# Antibody Fv design against a DUF2007 domain

The target is a DUF2007 domain-containing protein from Bacteroidota, and the sequence may cover just one domain.

Target sequence: MKKDEDIVKIFTGSTITVNILKEELEEAGIPSLVKNDFEAGIVAGFAGGIPNLADLYVNESDKKRAEPFVKEISGTN

The site spans a helical stretch from I16 to E27, a second from P68 to I73, and the C-terminal tail from S74 to N77. It mixes glutamates with hydrophobic side chains.

Starting Fv: VH: QVQLKESGPGLVAPSQSLSITCTVSGLSLTSANVNWVRQPPGKGLEWLGMISYLGVEVYNSTLKSRLSISKDNSKSQIFLKMNSLQTIDDARYYCVRLRIQTSELDYWGQGTLVTVSA VL: QAVVTQESALTTSPGETVTLTCRSSTGAEKSLRRANWVQEKPDHLFTGLIGAYNARVPGVPARFSGSLIGDKAALTITGAQTEDEAIYFCALIRLFRMVFGGGTKLTVL

Backbone model:
Amino acid sequence: MKKDEDIVKIFTGSTITVNILKEELEEAGIPSLVKNDFEAGIVAGFAGGIPNLADLYVNESDKKRAEPFVKEISGTN
Amino acid sequence: QVQLKESGPGLVAPSQSLSITCTVSGLSLTSANVNWVRQPPGKGLEWLGMISYLGVEVYNSTLKSRLSISKDNSKSQIFLKMNSLQTIDDARYYCVRLRIQTSELDYWGQGTLVTVSA
Amino acid sequence: QAVVTQESALTTSPGETVTLTCRSSTGAEKSLRRANWVQEKPDHLFTGLIGAYNARVPGVPARFSGSLIGDKAALTITGAQTEDEAIYFCALIRLFRMVFGGGTKLTVL
Repeated sequence: MKKDEDIVKIFTGSTITVNILKEELEEAGIPSLVKNDFEAGIVAGFAGGIPNLADLYVNESDKKRAEPFVKEISGTN
Repeated sequence: QVQLKESGPGLVAPSQSLSITCTVSGLSLTSANVNWVRQPPGKGLEWLGMISYLGVEVYNSTLKSRLSISKDNSKSQIFLKMNSLQTIDDARYYCVRLRIQTSELDYWGQGTLVTVSA
Repeated sequence: QAVVTQESALTTSPGETVTLTCRSSTGAEKSLRRANWVQEKPDHLFTGLIGAYNARVPGVPARFSGSLIGDKAALTITGAQTEDEAIYFCALIRLFRMVFGGGTKLTVL
């Protein structure tokens, strides 16, 4: 991420899906930042599947270049 | 339940075109990414291309000059056209759903056998 | 265009642990974290086993696991069973391309 540039949220989803999108953007030369504010899923006592959500951010200047990737990953069942 | 079923011509003469239809039930094509894959007899899998839920077409670069993929969302059908067939194109052709959010190839058709014969 | 390489054949015995590997012609890559694994049984019965980041497809037995070992993606079968005799394909999947390996024939004797 470039320092001193505003970042914008472009996607929210499961940790797996966010990491897929991050890798796709990285290969396209678009740096991105994952924020996983739901690491609380490691809090004691949770059994079974953990609903892990993460946010993905890019530099504002990269938002338009990232848009086709976000669109393709967003709309499947 | 989700099902994909391929329907093709069986036999194709050399240098002619192949048309295969994938009919999908239990899933809307406005929310599905569908891939075409083939398997020559006794050999491995080769990805041919895909059409995304948005209608974006992507092709295997080595075959793209001969391939066309399209769909009709209202009929729940995806179409593969391949031109200039030769015996190297003998294969079982499959349509396969990719769940891109998890990178899972989760629904496979039974495949349709295509033989190119003189 | 990447070439995906797998062992052509492996043999194991019931109860043994066996590891199948998958590597890309472009060397150690981040794409191997997303390697997909698919099983082919007679007659042309394909089943997805492993998706992105080694996640097991729902319904797949727990003896199947994915991992990254060095510059290779790996499918490990812990306690192989006779019904695991099959051909196993590795796939490298991207939004805009996909490449399959040549497949590994696993024999369980």

Residues marked HC or LC belong to the antibody's heavy or light chain, and unmarked residues belong to the target. Numbering is sequential along each chain. All structures and binding outcomes here come from calculation, not experiment. Each step is compared with the baseline, the best design up to that point.

## 1. HC L27Y + LC R34Q

This pair is predicted to be severely damaging. In the baseline, LC R34 forms salt bridges with E23 and E24, which neutral glutamine cannot do, while HC L27 only grazes N77. The variant has no reliable modelled pose, so the cause could lie with either replacement.

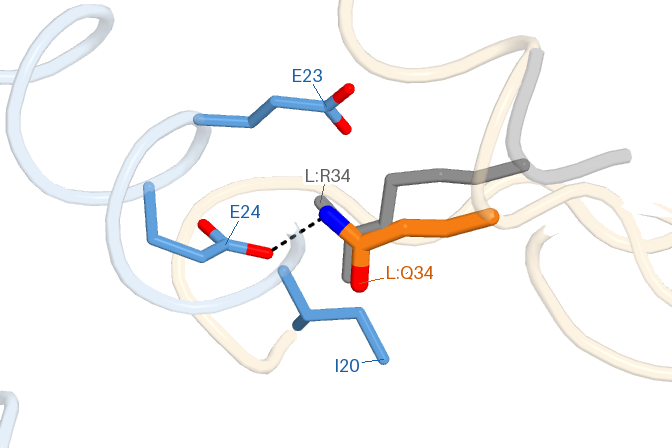
LC R34Q near I20, E23 and E24, with the old side chain in gray, the new one in orange and target residues in blue. The close-ups each come from a single predicted structure, whose polar contacts are dashed; a bond that most other predictions lack is treated as absent in the text.

## 2. HC L54Y + HC I100V

Predicted affinity is higher, and this design becomes the baseline. HC Y54 keeps the leucine's packing against K71 and E72 and adds a hydrogen bond to E72. The smaller HC V100 still rests on I73 and now also meets T76. Nearby, HC N33 takes over from HC S52 in bonding to E72. Either replacement could account for the gain.

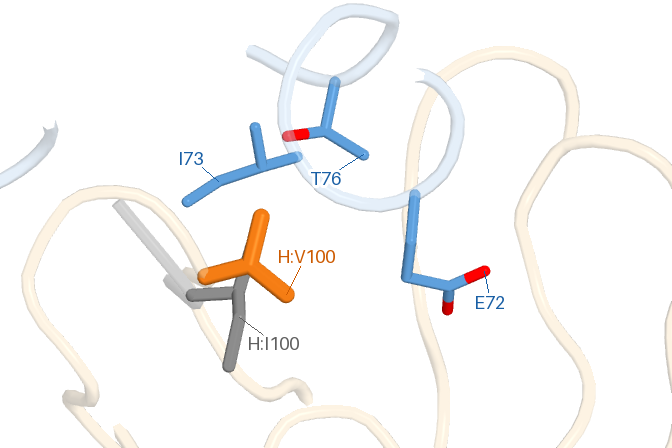
HC I100V with E72, I73 and T76.

## 3. HC Y53L + HC S103N

By the model, this variant is far less likely to bind, and its placement is uncertain. HC Y53 lies against K71, E72, G75 and T76 and hydrogen-bonds to the K71 backbone. Leucine has neither a flat ring nor a polar group, which may explain the loss. HC S103 hardly reaches I20, though its replacement could also contribute.

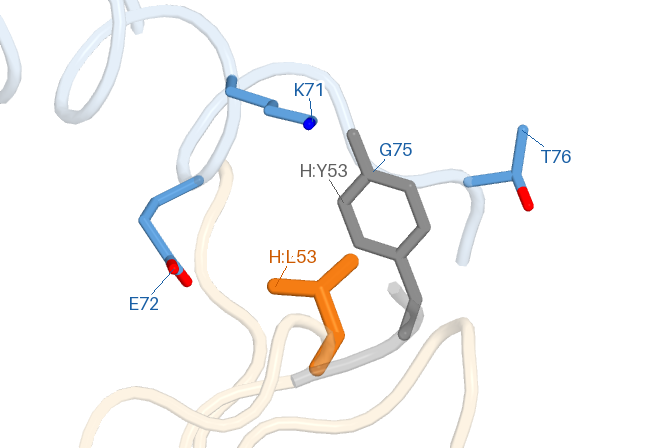
HC Y53L with K71, E72, G75 and T76.

## 4. HC Y53L + HC Y54V + HC V100T + HC Q101N

These replacements are predicted to destabilize the complex greatly, leaving no dependable pose. They remove the CDR-H2 tyrosines beside K71 and E72 and put a polar group at the position facing I73. They also shorten HC Q101, which links T17 to I73 and T76 through hydrogen bonds. With so much altered, no single cause stands out.

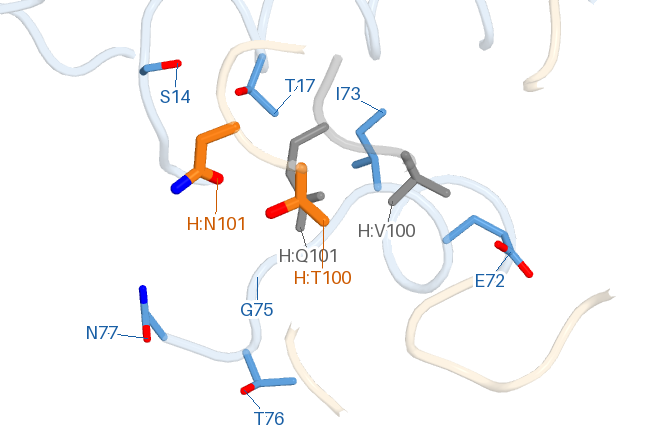
HC Q101N and HC V100T with T17, I73, T76 and neighbouring target residues.

## 5. HC Y54L + HC R97G

The modelled interaction gets much weaker, and the Fv finds no convincing position. HC Y54L gives up a hydrogen bond to E72, but only restores the starting residue. Suspicion therefore falls on HC R97G, which removes an arginine bonded to the N77 backbone and may loosen the base of CDR-H3.

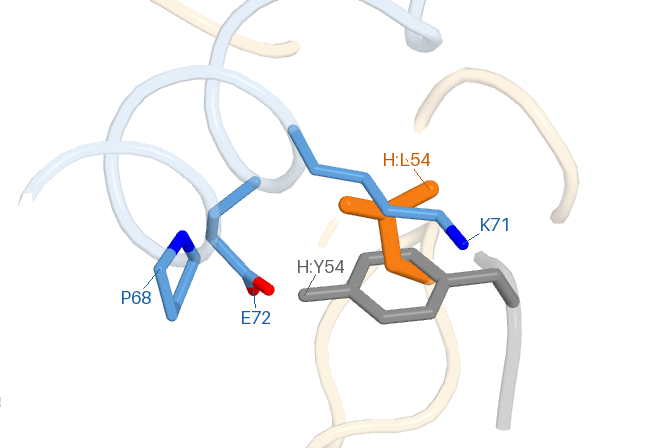
HC Y54L laid onto the earlier design's pose, with P68, K71 and E72.

## 6. HC Y53H + LC V57L

The pair is predicted to be advantageous and is carried forward. HC H53 retains the hydrogen bond to the K71 backbone, adds one to the S74 backbone, and packs against E72 and T76. A compact ring with polar nitrogens seems to suit the exposed backbone where the helix ends. HC Y54 loses its bond to E72. LC 57 has no lasting target contact before or after, so histidine is the likelier contributor, though it is not tested alone.

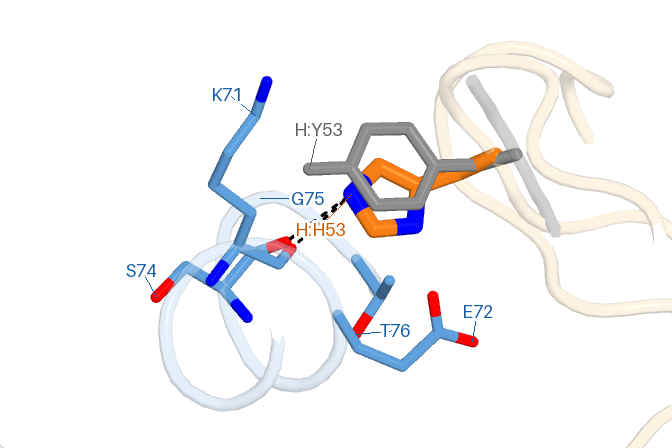
HC Y53H with K71, E72, S74, G75 and T76.

## 7. HC M50I + HC Y54L + LC R33D + LC R94E

Predicted affinity is far lower, with no trustworthy pose. In the baseline, LC R33 pairs with E23 and LC R94 with E27. Making both acidic sets negative charges against a row of glutamates, so repulsion is a plausible cause. The heavy-chain replacements, both near E72, cannot be judged separately.

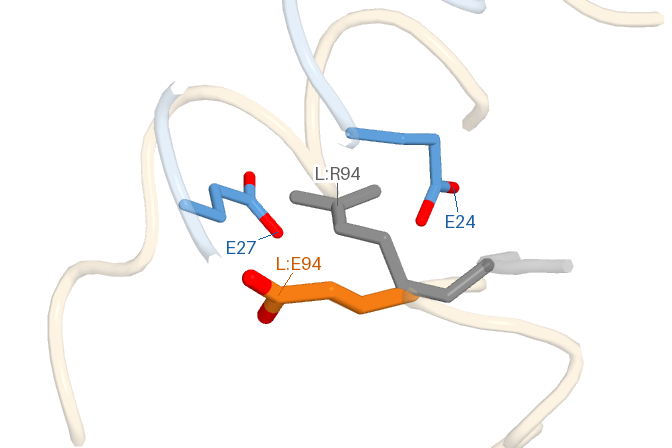
LC R94E laid onto the earlier design's pose, with E24 and E27.

## 8. LC R34Y + LC L95R

This combination is predicted to be highly damaging. LC Y34 packs against I20 and E23 but forfeits the arginine's salt bridges to E23 and E24. LC R95 gains a salt bridge to E24, yet loses the leucine's backbone hydrogen bond to that residue and its packing on E24, F69 and E72. The new charge pair apparently cannot make up for the combined losses.

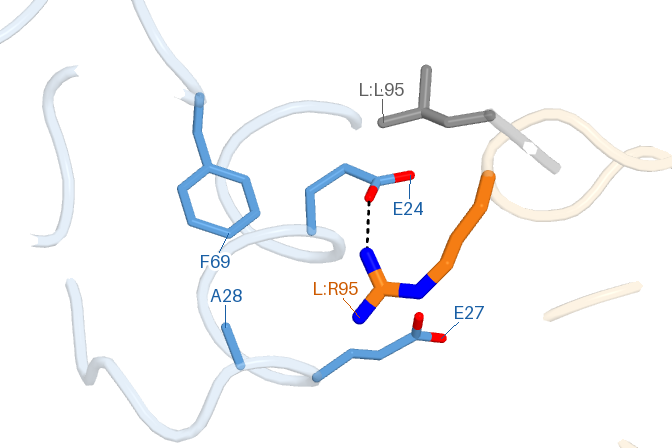
LC L95R with E24, E27, A28 and F69, the old binder laid onto the new pose.

## 9. HC V100W + HC T102P

The model makes this variant much less likely to bind. HC W100 keeps contact with I73, reaches I20 and E72, and bonds through its backbone to T76. HC P102 loses the threonine's faint contact with I16 and I20. Elsewhere, HC S31 leaves T76 and HC R97 releases N77. The bulky ring or the rigid proline may shift the heavy chain's hold on the tail.

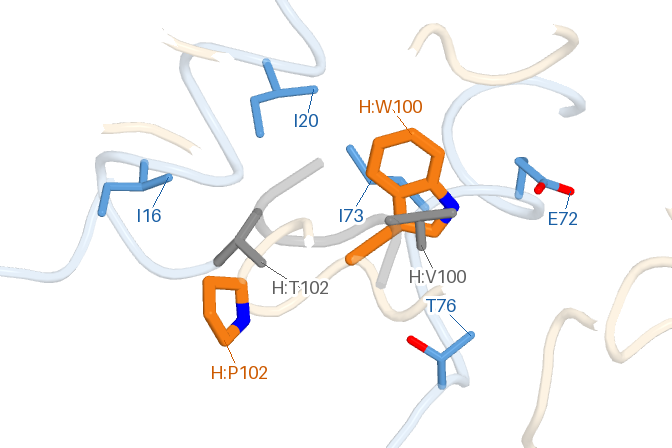
HC V100W and HC T102P with I16, I20, E72, I73 and T76.

## 10. LC Y53F + LC L95M

These replacements are predicted to be tolerated, with about the same affinity, and the baseline stays. LC F53 preserves the ring's packing on I16, N19, I20 and E23 but loses the hydrogen bonds to E23 and the backbone of N19 and I20. LC M95 keeps the leucine's contacts and extends to L21 and I73. The effects may both be small, or they may cancel.

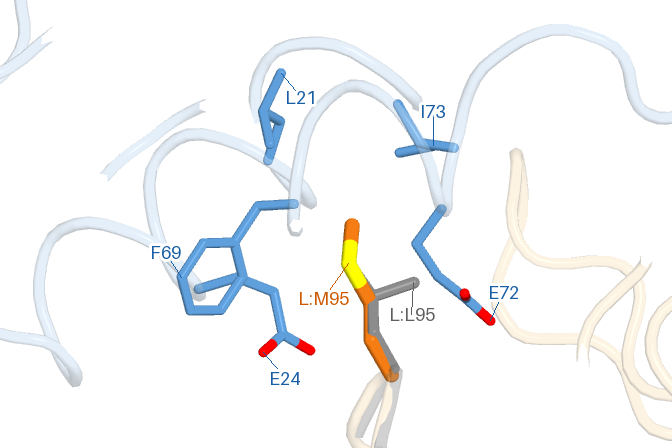
LC L95M with L21, E24, F69, E72 and I73.

## 11. HC S103I + LC F96H

The modelled interaction gets weaker. HC I103 packs against I20, which serine only brushes. LC H96 gains a hydrogen bond to E72 but loses the phenylalanine's contact with F69, and LC Y53 draws away from N19. Giving up aromatic packing may be the cost, although the larger side chain at HC 103 could also be responsible.

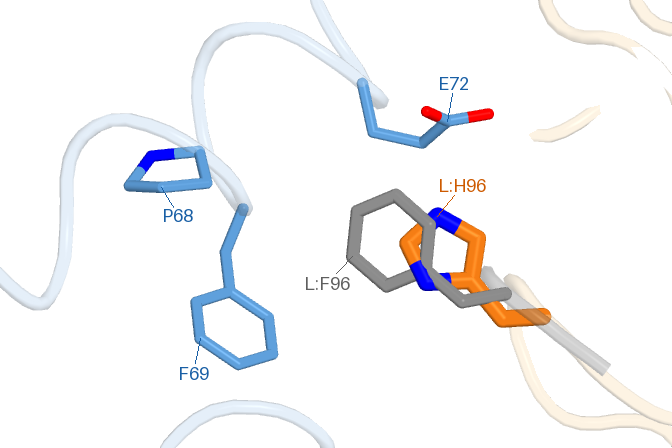
LC F96H with P68, F69 and E72.

## 12. HC Y54L + HC R99N + HC T102I + LC R34G

This set is predicted to stabilize the complex and becomes the baseline. HC N99 hydrogen-bonds to the N77 backbone, where the arginine makes only marginal contact. HC I102 gives I16 a hydrophobic partner. HC L54 packs on K71 and E72 as the tyrosine does, while HC S52 and HC V56 regain E72.

LC G34 loses the arginine's contacts, including its salt bridges, but neighbouring LC R33 now pairs with both E23 and E24. LC R34 is thus dispensable in this setting, and its lost charge alone may not explain steps 1 and 8. No replacement can be credited individually.

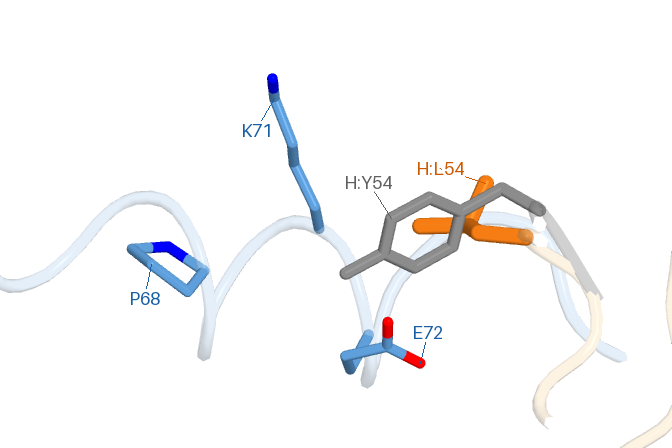
HC Y54L with P68, K71 and E72.

## 13. HC S103I + LC L32H

Predicted affinity is sharply lower. HC I103 again packs on I20, but LC H32 loses the backbone hydrogen bond that LC L32 makes to E23. The bonds from HC H53 to K71 and from HC Q101 to T17 also disappear. HC S103I features in step 11 too, so it may disturb CDR-H3 despite its added contact.

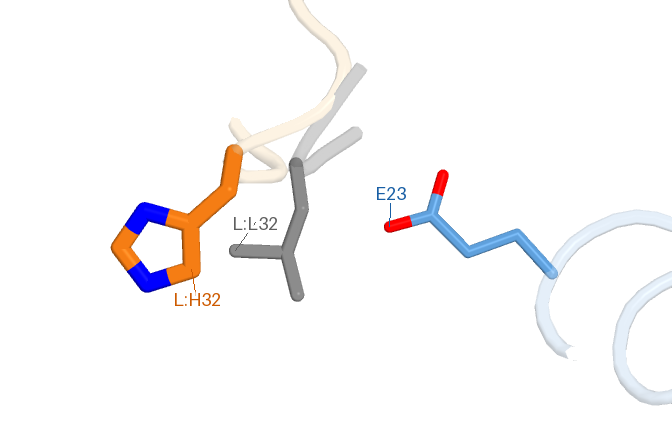
LC L32H with E23.

## 14. HC S31Y + HC L54F + HC R97K + LC R94H

This group is predicted to destabilize the complex severely, and no credible pose emerges. HC S31 sits against T76 and, like HC R97, hydrogen-bonds to N77. Tyrosine may crowd the tail, and lysine may not reproduce arginine's bonding geometry. HC F54 adds bulk by K71 and E72, while the mostly neutral LC H94 is a poor salt-bridge partner for E27. Any of these could matter.

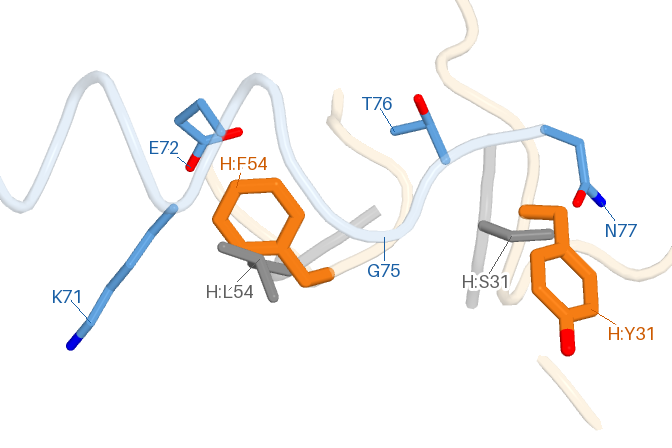
HC L54F and HC S31Y laid onto the earlier design's pose, with K71, E72, G75, T76 and N77.

## 15. HC V56N + HC N99I + LC L95M + LC R97T

By the model, this variant is less likely to bind. HC N56 exchanges packing on E72 for a hydrogen bond, LC M95 adds contact with E72 and I73, and LC 97 stays clear of the target. HC I99 loses the bond to the N77 backbone, and HC S31 also drops a bond to N77. A looser hold on the tail is a reasonable explanation.

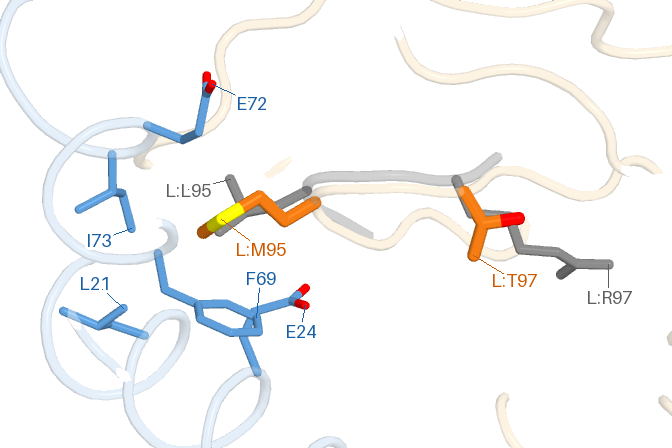
LC L95M and LC R97T with L21, E24, F69, E72 and I73.

## The final design

The best design comes from step 12, and its predicted affinity is far higher than at the start, with a confidently modelled interface. It carries HC Y53H + HC R99N + HC I100V + HC T102I + LC R34G + LC V57L, with HC 54 back at leucine.

Final Fv: VH: QVQLKESGPGLVAPSQSLSITCTVSGLSLTSANVNWVRQPPGKGLEWLGMISHLGVEVYNSTLKSRLSISKDNSKSQIFLKMNSLQTIDDARYYCVRLNVQISELDYWGQGTLVTVSA VL: QAVVTQESALTTSPGETVTLTCRSSTGAEKSLRGANWVQEKPDHLFTGLIGAYNARLPGVPARFSGSLIGDKAALTITGAQTEDEAIYFCALIRLFRMVFGGGTKLTVL

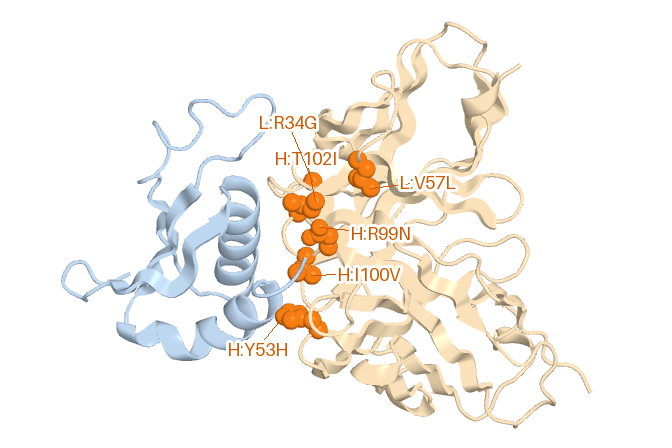
The whole final complex, with the target in pale blue, the binder in pale orange and side chains that differ from the start as orange spheres.

## What this target wants

The predictions favor positive charge facing E23, E24 and E27, supplied by LC R33 and LC R94. Around the tail they favor hydrogen-bonding side chains: HC S31, HC R97 and HC N99 at N77, HC H53 at the K71 and S74 backbone, and HC Q101 between T17 and T76.

The hydrophobic patches appear to suit moderate aliphatic residues, with HC V100 on I73, HC I102 on I16, and leucine or methionine at LC 95 on F69. Aromatic rings fit at LC 53, over I16 and I20, and at LC 96, beside F69. E72 accepts packing from HC L54 and HC V56 along with a hydrogen bond from HC S52.

The predictions disfavor designs that put acids opposite the glutamates, leucine at HC 53, arginine at LC 95, or tryptophan and proline in CDR-H3, as well as those that replace HC R97 or enlarge HC S103. All of these appear only alongside other replacements, so each warning is an inference.